Q: The target is an HPr-rel-A system PqqD family peptide chaperone from Chromatiales, possibly a single domain: MNSGTHRWSVLPDTVLHWYCADDETLVYYEQAGTTHLLTATSAEALRFLEYNEANIGELVAVVSQTLTLDVDGDDEFFFLMEALVEQLQKLGLIEACAH

The starting antibody Fv, numbered sequentially along each chain (H: heavy, L: light, unprefixed residues the target's), is: VH: QVQLVQSGAEVKKPGSSVKVSCKASGGSISDLLISWVRQAPGQGLEWMGWIYASRGRINYAQKFQGRVIITADESSNTAYMELNSLKSEDTAVYYCAKVDYDIDGLSGPDLYLAFDIWGQGTMVTVSS VL: DIVLTQTPLSLPVSLGDQASISCRSSQSVSRYSGNGYVHWYLQKPGQSPKLLIYKNSNRASGVPDRFSGSGSGTDFTLKISRVEAEDLGVYFCSQVQGNFRFTFGAGTKLELK

Structure prediction before any mutation:
């Protein structure tokens, strides 16, 4: 699947419980019974997709701005976001939106 | 499973160009991150550049910038590496390789990038 | 750019010996976490390189458990607990730096005494 061209969002009826302490973020995915330790990048991407639909480019822009990262012209951050989205999809947290 | 098959050995004169092909099977070349690596006789591995055609992205090692052109042709499912202005020190085996990239789960955002599938190599000999 | 220094460049062994190969990076390579990754390749005579160890310590599919990788920061090690004839060849470490620029160590030739 070419994740770079799709628009993504958290699945309908997903219940996420967020726990933040110090510099760590945990999310409990109620429907799967799984807990995930998230980096700041992963957490910001998932938080945005919880209430929004976005493609990879939009995620890069939002997450980098929120985290104050200089990613202009940075292929590495784009591919990191693609890999992150693929992991979220594998975990059943997000789906590709219909065209 | 992806496989990469390269074009045959070539003998070239200094100042000429060579274009090595890398045909994919088991996947679309445009959806693969394809890297080119060379190895002079008795020497180590030297990265030359990569292409990710479906993403419209290309990167060249600084040493080869201006001399190397990497392309991909979706209709033939083939990537190409062209090296211009050949010198005797360009005598080497040239490999294409698929780069696998992923993150280490959601808690380890640093990408790992490894060459997981290699072509068989193409010997290019540059001699006068 | 990052320079990977492998030592030794040649490692003569007897079959059954333990072997240890070092890879040192001129600087830490991680851009978005505290963990940098080194990958190891084995190139047997007349063959293409093959992925042996990825992400410092993970064995690629089909790699025997006598191979182990370790390290972090700038210092990384590949160990072979008991060398077999099929392990002979040249071992390369690799890292990637910003914007997917790849670098390789010069290689370590594992050969019989």
């Amino acid at each position: 699947m070419n994740s770079g061209t799709h628009r993504w969002s958290v699945l309908p009826d997903t219940v996420l419980h967020w726990y933040c302490a110090d510099d760590e973020t945990l999310v409990y995915y109620e429907q799967a019974g799984t807990t995930h330790l998230l980096t700041a990048t992963s957490a910001e991407a998932l938080r945005f997709l919880e209430y929004n639909e976005a493609n990879i480019g939009e995620l890069v822009a939002v997450v980098s701005q929120t985290l104050t990262l200089d990613v202009d012209g940075d292929d590495e951050f784009f591919f990191l976001m693609e890999a992150l989205v693929e992991q979220l999809q594998k975990l059943g947290l997000i789906e590709a939106c219909a065209h | 499973q992806v496989q990469l098959v390269q074009s045959g050995a070539e003998v070239k004169k200094p100042g000429s160009s060579v274009k090595v092909s890398c045909k994919a099977s088991g996947g679309s070349i445009s959806d693969l991150l394809i890297s080119w690596v060379r190895q002079a006789p008795g020497q180590g591995l030297e990265w030359m550049g990569w292409i990710y055609a479906s993403r419209g992205r290309i990167n060249y090692a600084q040493k080869f910038q201006g001399r190397v052109i990497i392309t991909a042709d979706e209709s033939s499912n083939t990537a190409y590496m062209e090296l211009n202005s050949l010198k005797s020190e360009d005598t080497a085996v040239y490999y294409c390789a698929k780069v696998d990239y992923d993150i280490d789960g959601l808690s380890g955002p640093d990408l790992y990038l490894a060459f997981d599938i290699w072509g068989q190599g193409t010997m290019v000999t540059v001699s006068s | 750019d990052i320079v990977l220094t492998q030592t030794p460049l040649s490692l003569p062994v007897s079959l059954g010996d333990q072997a240890s190969i070092s890879c040192r990076s001129s600087q830490s390579v991680s851009r978005y976490s505290g963990n940098g990754y080194v990958h190891w390749y084995l190139q047997k005579p007349g063959q293409s390189p093959k992925l042996l160890i990825y992400k410092n310590s993970n064995r690629a599919s089909g790699v025997p458990d006598r191979f182990s990788g370790s390290g972090s920061g700038t210092d990384f090690t590949l160990k072979i607990s008991r060398v077999e004839a099929e392990d002979l060849g040249v071992y390369f470490c690799s890292q990637v730096q910003g914007n997917f620029r790849f670098t390789f160590g010069a290689g370590t030739k594992l050969e019989l005494k």

A: Every structure here is modelled, and every effect on binding is predicted from those models rather than measured.

Q: Do H:Leu106Asn and L:Phe100Ala leave binding unchanged?

A: No, predicted binding goes down. H:Leu106, in CDR-H3, rests against His36, Leu38, Leu88 and Leu91, while L:Phe100, in CDR-L3, covers Glu76 and Phe79. The variant has no reliable pose, but both swaps plausibly sacrifice hydrophobic contact. The starting design remains the template, the best so far.

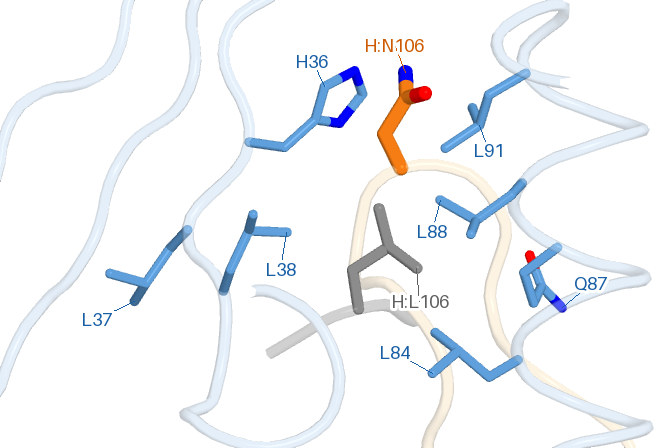
H:Leu106Asn overlaid on the earlier pose near Leu38, Leu88 and Leu91, with the old side chain gray, the new orange and the target blue. Here and below, any dashes link polar atoms that lie close in one sampled model; the text goes by what most predictions agree on, which may be fewer bonds.

Q: Would the H:Tyr101Ile, H:Asp102Gly variant bind more weakly than the template, or more strongly?

A: Probably neither; they are predicted roughly equal. In CDR-H3, H:Tyr101 touches Phe79 and hydrogen-bonds to Glu82, and H:Asp102 bonds to Gln87. Neither replacement keeps a steady contact, so these interactions seem dispensable. The template stays.

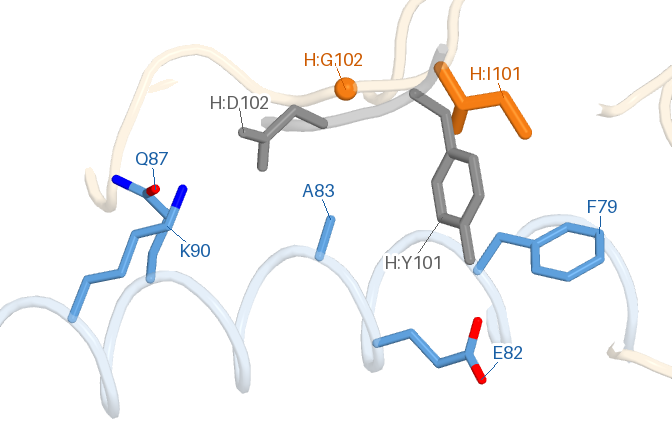
H:Tyr101Ile and H:Asp102Gly beside Phe79, Glu82 and Gln87.

Q: Could H:Leu106Ser with H:Asp110Tyr weaken the interaction?

A: Yes, it is predicted to. H:Asp110 only grazes Leu80, whereas H:Leu106 occupies a hydrophobic patch that small, polar serine should suit poorly. That is inference, since the variant cannot be placed confidently. Both are dropped.

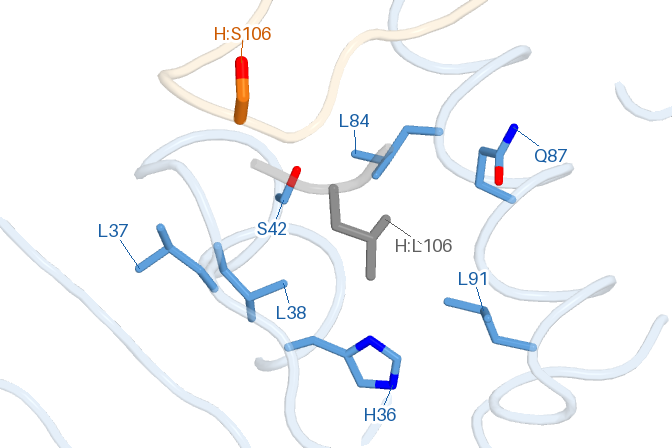
H:Leu106Ser overlaid on the earlier pose near His36, Leu38 and Leu91.

Q: Does H:Leu111Pro leave binding unchanged?

A: No, computed binding falls, and leucine stays. This CDR-H3 residue lies across Glu76, Phe79 and Leu80 on a target helix. Proline yields no dependable pose; it may reach less far or distort the loop.

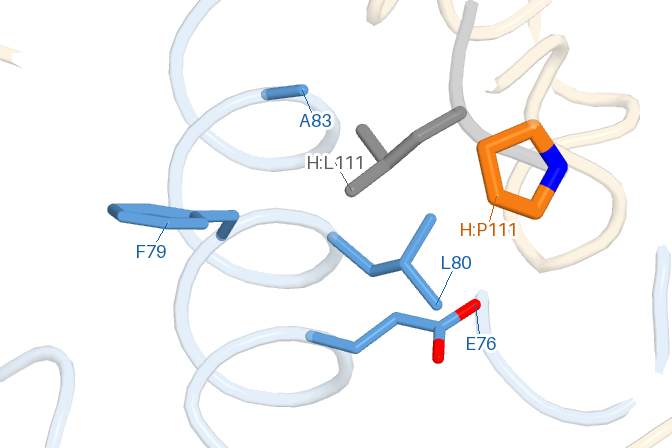
H:Leu111Pro near Glu76, Phe79 and Leu80.

Q: Would H:Arg55Tyr with L:Phe100Leu bind more weakly or more strongly?

A: Much more strongly, by prediction. In CDR-H2, H:Arg55 contacts Asn2 and Phe79 and forms a salt bridge with Glu82. Tyrosine instead bonds to the Gly4 backbone and leans on Ile56 and Phe78, which may suit its ring. L:Leu100 keeps Glu76 and Phe79 and adds Asp75. Nearby, H:Tyr52 picks up Glu82 and H:Leu33 reaches Phe79, though H:Arg57 loses some packing. The credit cannot be divided, and both swaps enter the template.

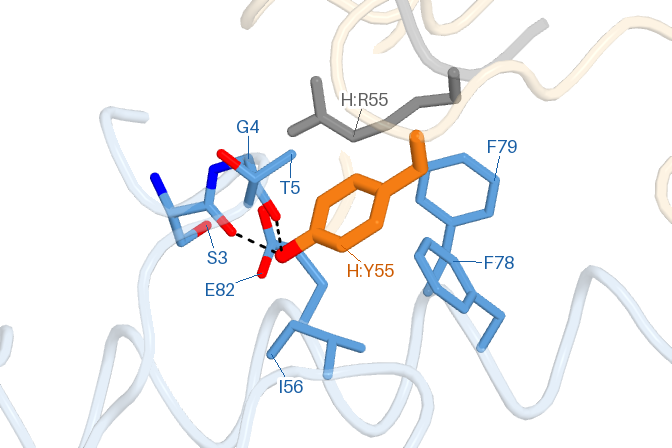
H:Arg55Tyr among Gly4, Ile56, Phe78 and Glu82.

Q: Could H:Tyr55Ser with H:Arg57Val weaken the interaction?

A: Yes, the predicted loss is large, so neither is kept. Serine removes the ring against Phe78, and valine cannot reproduce the salt bridge from H:Arg57 to Asp75. Either might matter, but no trustworthy pose emerges.

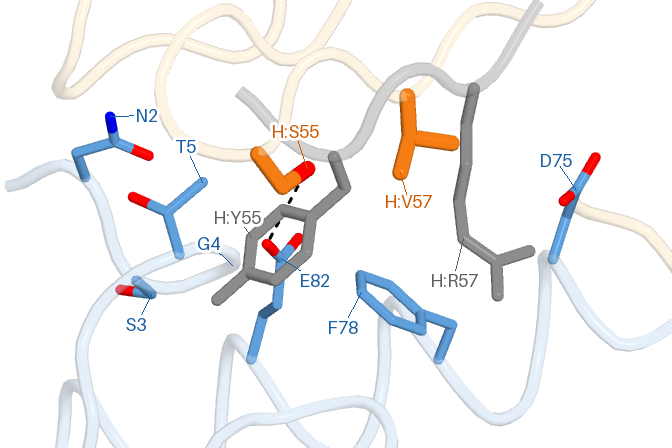
H:Tyr55Ser and H:Arg57Val near Gly4, Asp75 and Phe78.

Q: Do H:Leu106Phe and L:Arg31Ile leave binding unchanged?

A: No, modelled binding declines. Phenylalanine still reaches the hydrophobic patch but loses the backbone hydrogen bonds to Thr39 and Ser42, perhaps because its bulk shifts the loop. In CDR-L1, isoleucine gives up arginine's links to Asp70 and Asp74. Despite a new bond from H:Asp31 to Asn2, the template stands.

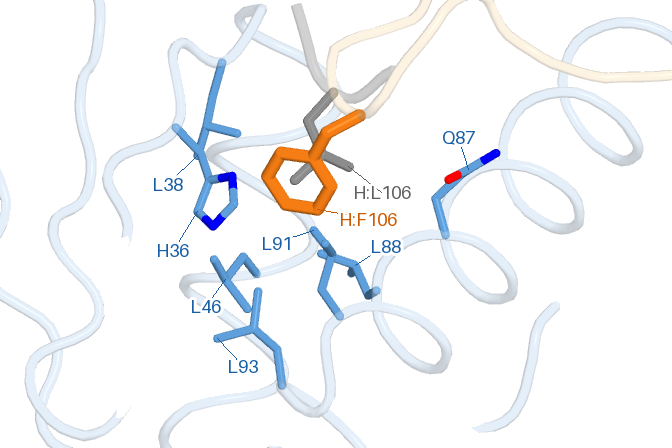
H:Leu106Phe among His36, Leu38, Leu88 and Leu91.

Q: Would L:Asn99Phe bind more weakly or more strongly?

A: Far more weakly, the prediction says, so asparagine remains. It hydrogen-bonds from CDR-L3 to the Asp75 backbone, which phenylalanine's side chain cannot do. With the new pose uncertain, that explanation is tentative.

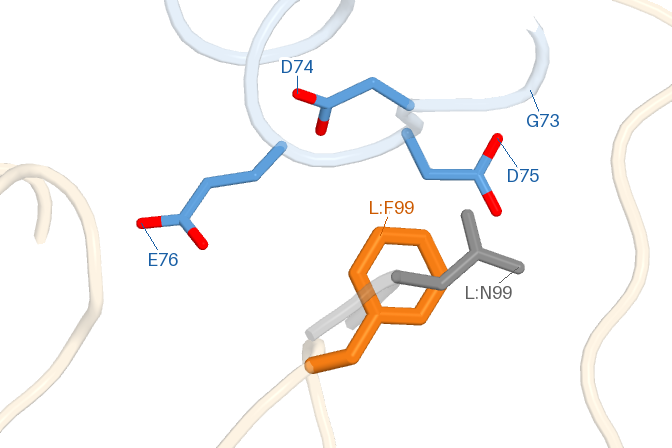
L:Asn99Phe beside Gly73, Asp74 and Asp75.

Q: Could H:Leu111Phe with L:Leu100Phe weaken the interaction?

A: Yes, that is the expected result. H:Phe111 trades Glu76 for Ala83, and L:Phe100 loses Asp75. New hydrogen bonds form elsewhere, but H:Leu33 and H:Tyr101 leave Phe79, and H:Tyr52 releases Glu82. Two added rings may crowd the area around Phe79. Both leucines stay.

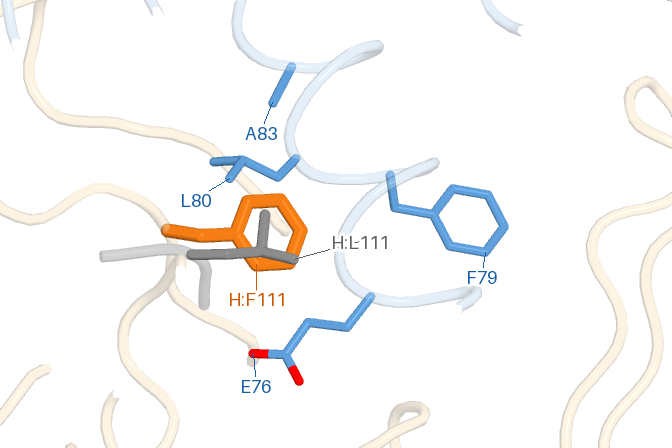
H:Leu111Phe near Phe79, Leu80 and Ala83.

Q: Do H:Tyr52Lys and H:Arg57Lys leave binding unchanged?

A: No, predicted binding goes up. H:Lys52 gives up Phe78 but keeps Phe79 and turns a hydrogen bond with Glu82 into a salt bridge. H:Lys57 preserves the contacts with Asp75 and Phe78, while H:Tyr55 gains Phe79 and Glu82. Lysine plausibly suits this surface by laying its carbon chain on a ring and its charge by an acid. Both join the template.

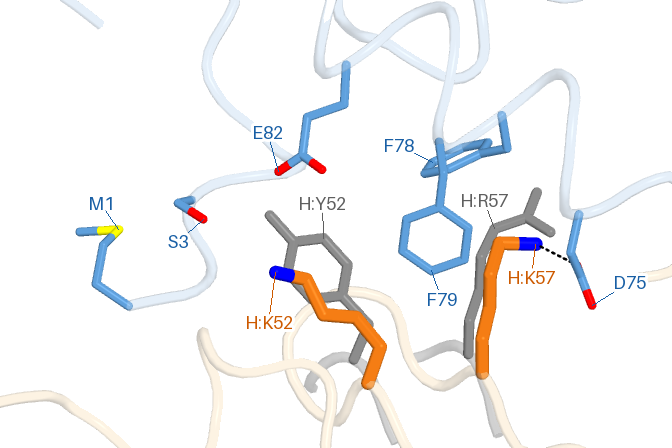
H:Tyr52Lys and H:Arg57Lys with Asp75, Phe78, Phe79 and Glu82.

Q: Would H:Tyr101Leu bind more weakly or more strongly?

A: More strongly, according to the model, and it is carried forward. Leucine keeps Phe79 and gives up Glu82, which H:Lys52 and H:Tyr55 already engage. H:Lys57 moves onto Phe79 as H:Tyr55 leaves it, and CDR-H3 loses some backbone bonds. The contacts do not clearly explain the gain, though leucine may fit more comfortably.

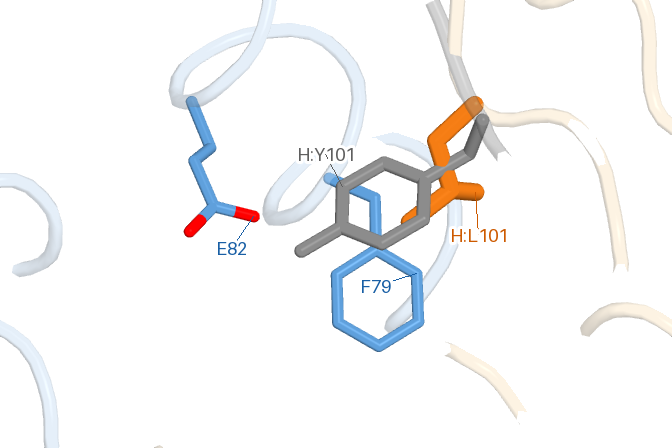
H:Tyr101Leu beside Phe79 and Glu82.

Q: Could H:Lys52Tyr with L:Leu100Phe weaken the interaction?

A: Yes, severely in the prediction. Restoring these starting residues removes a salt bridge to Glu82 and adds bulk beside Phe79. No convincing pose shows which matters more, and the template holds.

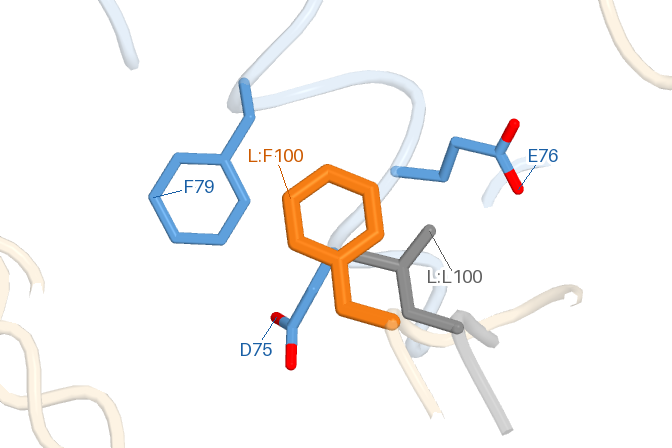
L:Leu100Phe near Asp75, Glu76 and Phe79.

Q: Do L:Arg31Thr and L:Asn99Tyr leave binding unchanged?

A: Yes, roughly, as computed, so the template stays. Threonine loses the salt bridge that arginine now makes with Glu76, and tyrosine exchanges the Asp75 backbone bond for contact with Gly73. Neither original interaction seems essential here, so a lost bond alone may not explain the L:Asn99Phe result.

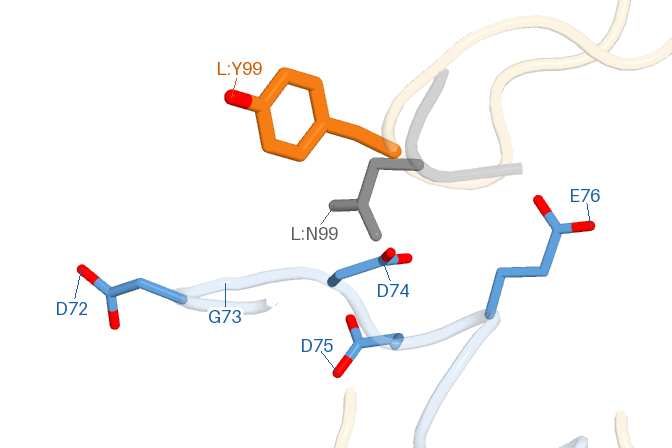
L:Asn99Tyr beside Gly73, Asp74 and Asp75.

Q: Would H:Tyr55Trp with H:Lys57Arg bind more weakly or more strongly?

A: Much more weakly, the model suggests. Tryptophan touches Phe79 and Glu82 but loses Gly4, Phe78 and the hydrogen bond to Glu82. Arginine switches its salt bridge from Asp75 to Glu82. Since arginine served in earlier templates, the larger ring or the combination may be responsible. Neither is adopted.

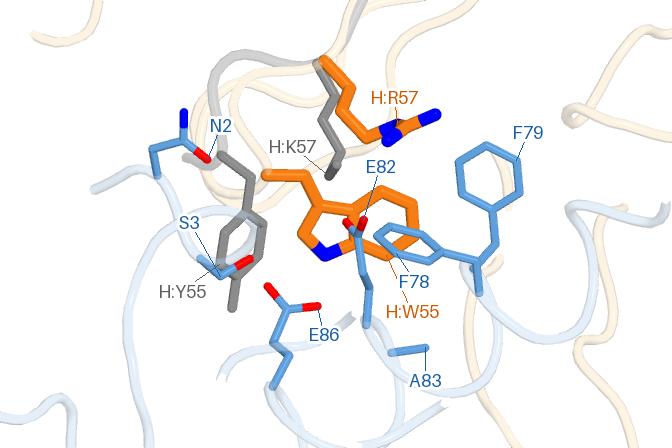
H:Tyr55Trp and H:Lys57Arg near Phe78, Phe79 and Glu82, with the old binder overlaid on the new pose.

Q: Could H:Ala53Thr with L:Leu100Pro weaken the interaction?

A: Yes, a large drop is predicted, and both are discarded. H:53 has no steady target contact either way, proline keeps Glu76 and Phe79 and adds Asp75, and H:Ile103 loses Gln87. These small changes do not explain the drop; loop strain is one possibility.

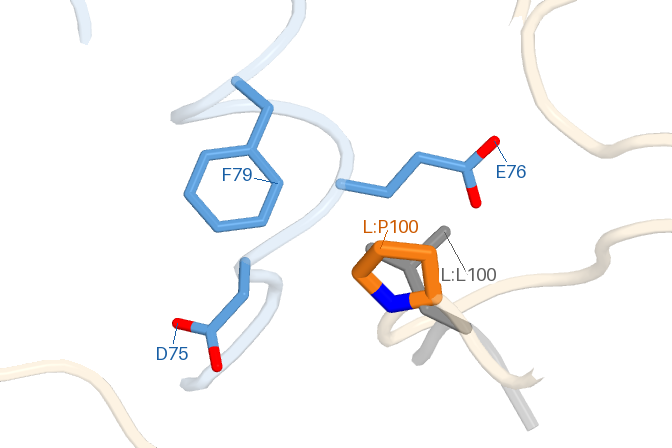
L:Leu100Pro beside Asp75, Glu76 and Phe79.

Q: Do H:Leu106Arg and L:Asn99Tyr leave binding unchanged?

A: No, expected binding decreases. Arginine loses all of leucine's steady contacts, and H:Ser107 leaves Leu37. L:Tyr99 trades the Asp75 bond for Gly73 and Asp74. That tyrosine was tolerated in another pairing, so putting a charge at the hydrophobic patch is the likelier cause. The template is unchanged.

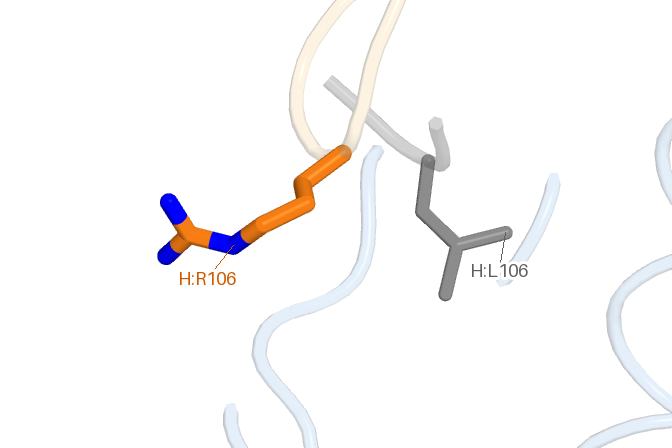
H:Leu106Arg, with the old binder overlaid on the new pose and no target residue close enough to draw.

Q: Would H:Leu33Ile with L:Arg31Lys bind more weakly or more strongly?

A: Far more weakly, by prediction, so neither is retained. In CDR-H1, isoleucine touches Phe79 as leucine does, while lysine moves the salt bridge from Glu76 to Asp74. The contacts leave so large a loss unexplained.

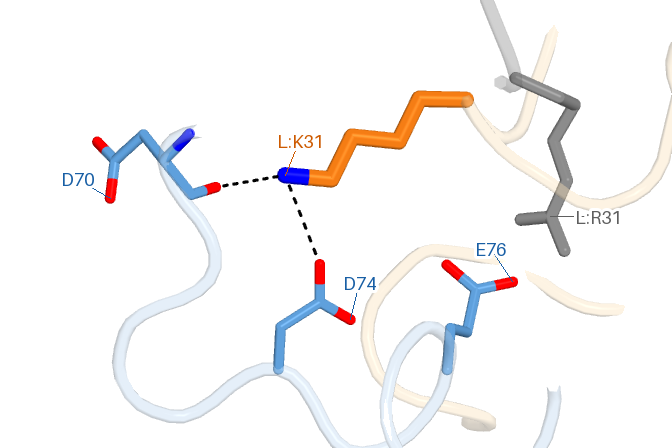
L:Arg31Lys near Asp70, Asp74 and Glu76.

Q: Which design is best overall?

A: The template carrying H:Tyr52Lys, H:Arg55Tyr, H:Arg57Lys, H:Tyr101Leu and L:Phe100Leu, predicted to bind far better than the start: VH: QVQLVQSGAEVKKPGSSVKVSCKASGGSISDLLISWVRQAPGQGLEWMGWIKASYGKINYAQKFQGRVIITADESSNTAYMELNSLKSEDTAVYYCAKVDLDIDGLSGPDLYLAFDIWGQGTMVTVSS VL: DIVLTQTPLSLPVSLGDQASISCRSSQSVSRYSGNGYVHWYLQKPGQSPKLLIYKNSNRASGVPDRFSGSGSGTDFTLKISRVEAEDLGVYFCSQVQGNLRFTFGAGTKLELK

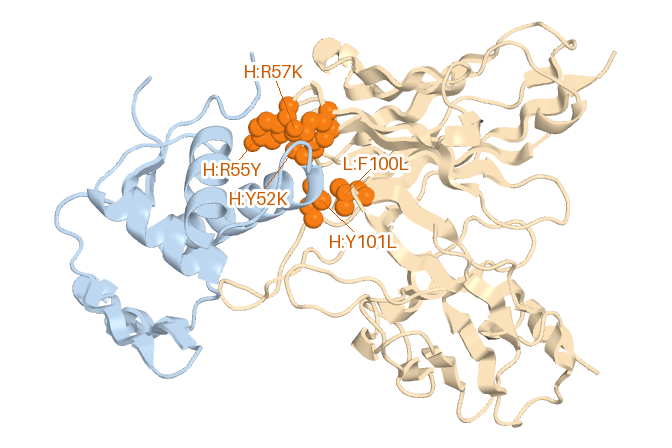
The final complex, with the target pale blue, the binder pale orange and side chains changed from the start as orange spheres.

Q: What does this target want from a binder?

A: The predictions favor surrounding Phe79 with leucines at H:33, H:101, H:111 and L:100, alongside H:Trp50. They favor lysines at H:52 and H:57 to pair with Glu82 and Asp75, and tyrosine at H:55 against Gly4 and Phe78. In CDR-H3, H:Ile103 covers Ala83 and Leu84, while H:Leu106 sits against Leu38, Leu88 and Leu91 with its backbone bonded to Thr39 and Ser42.

They disfavor polar, charged or aromatic replacements at H:106, proline or phenylalanine at H:111 and L:100, and serine or tryptophan at H:55, although most of that evidence comes from paired swaps. L:31 and L:99 tolerate some changes, but phenylalanine at L:99 is best avoided, and even conservative pairs of swaps can be costly in the predictions.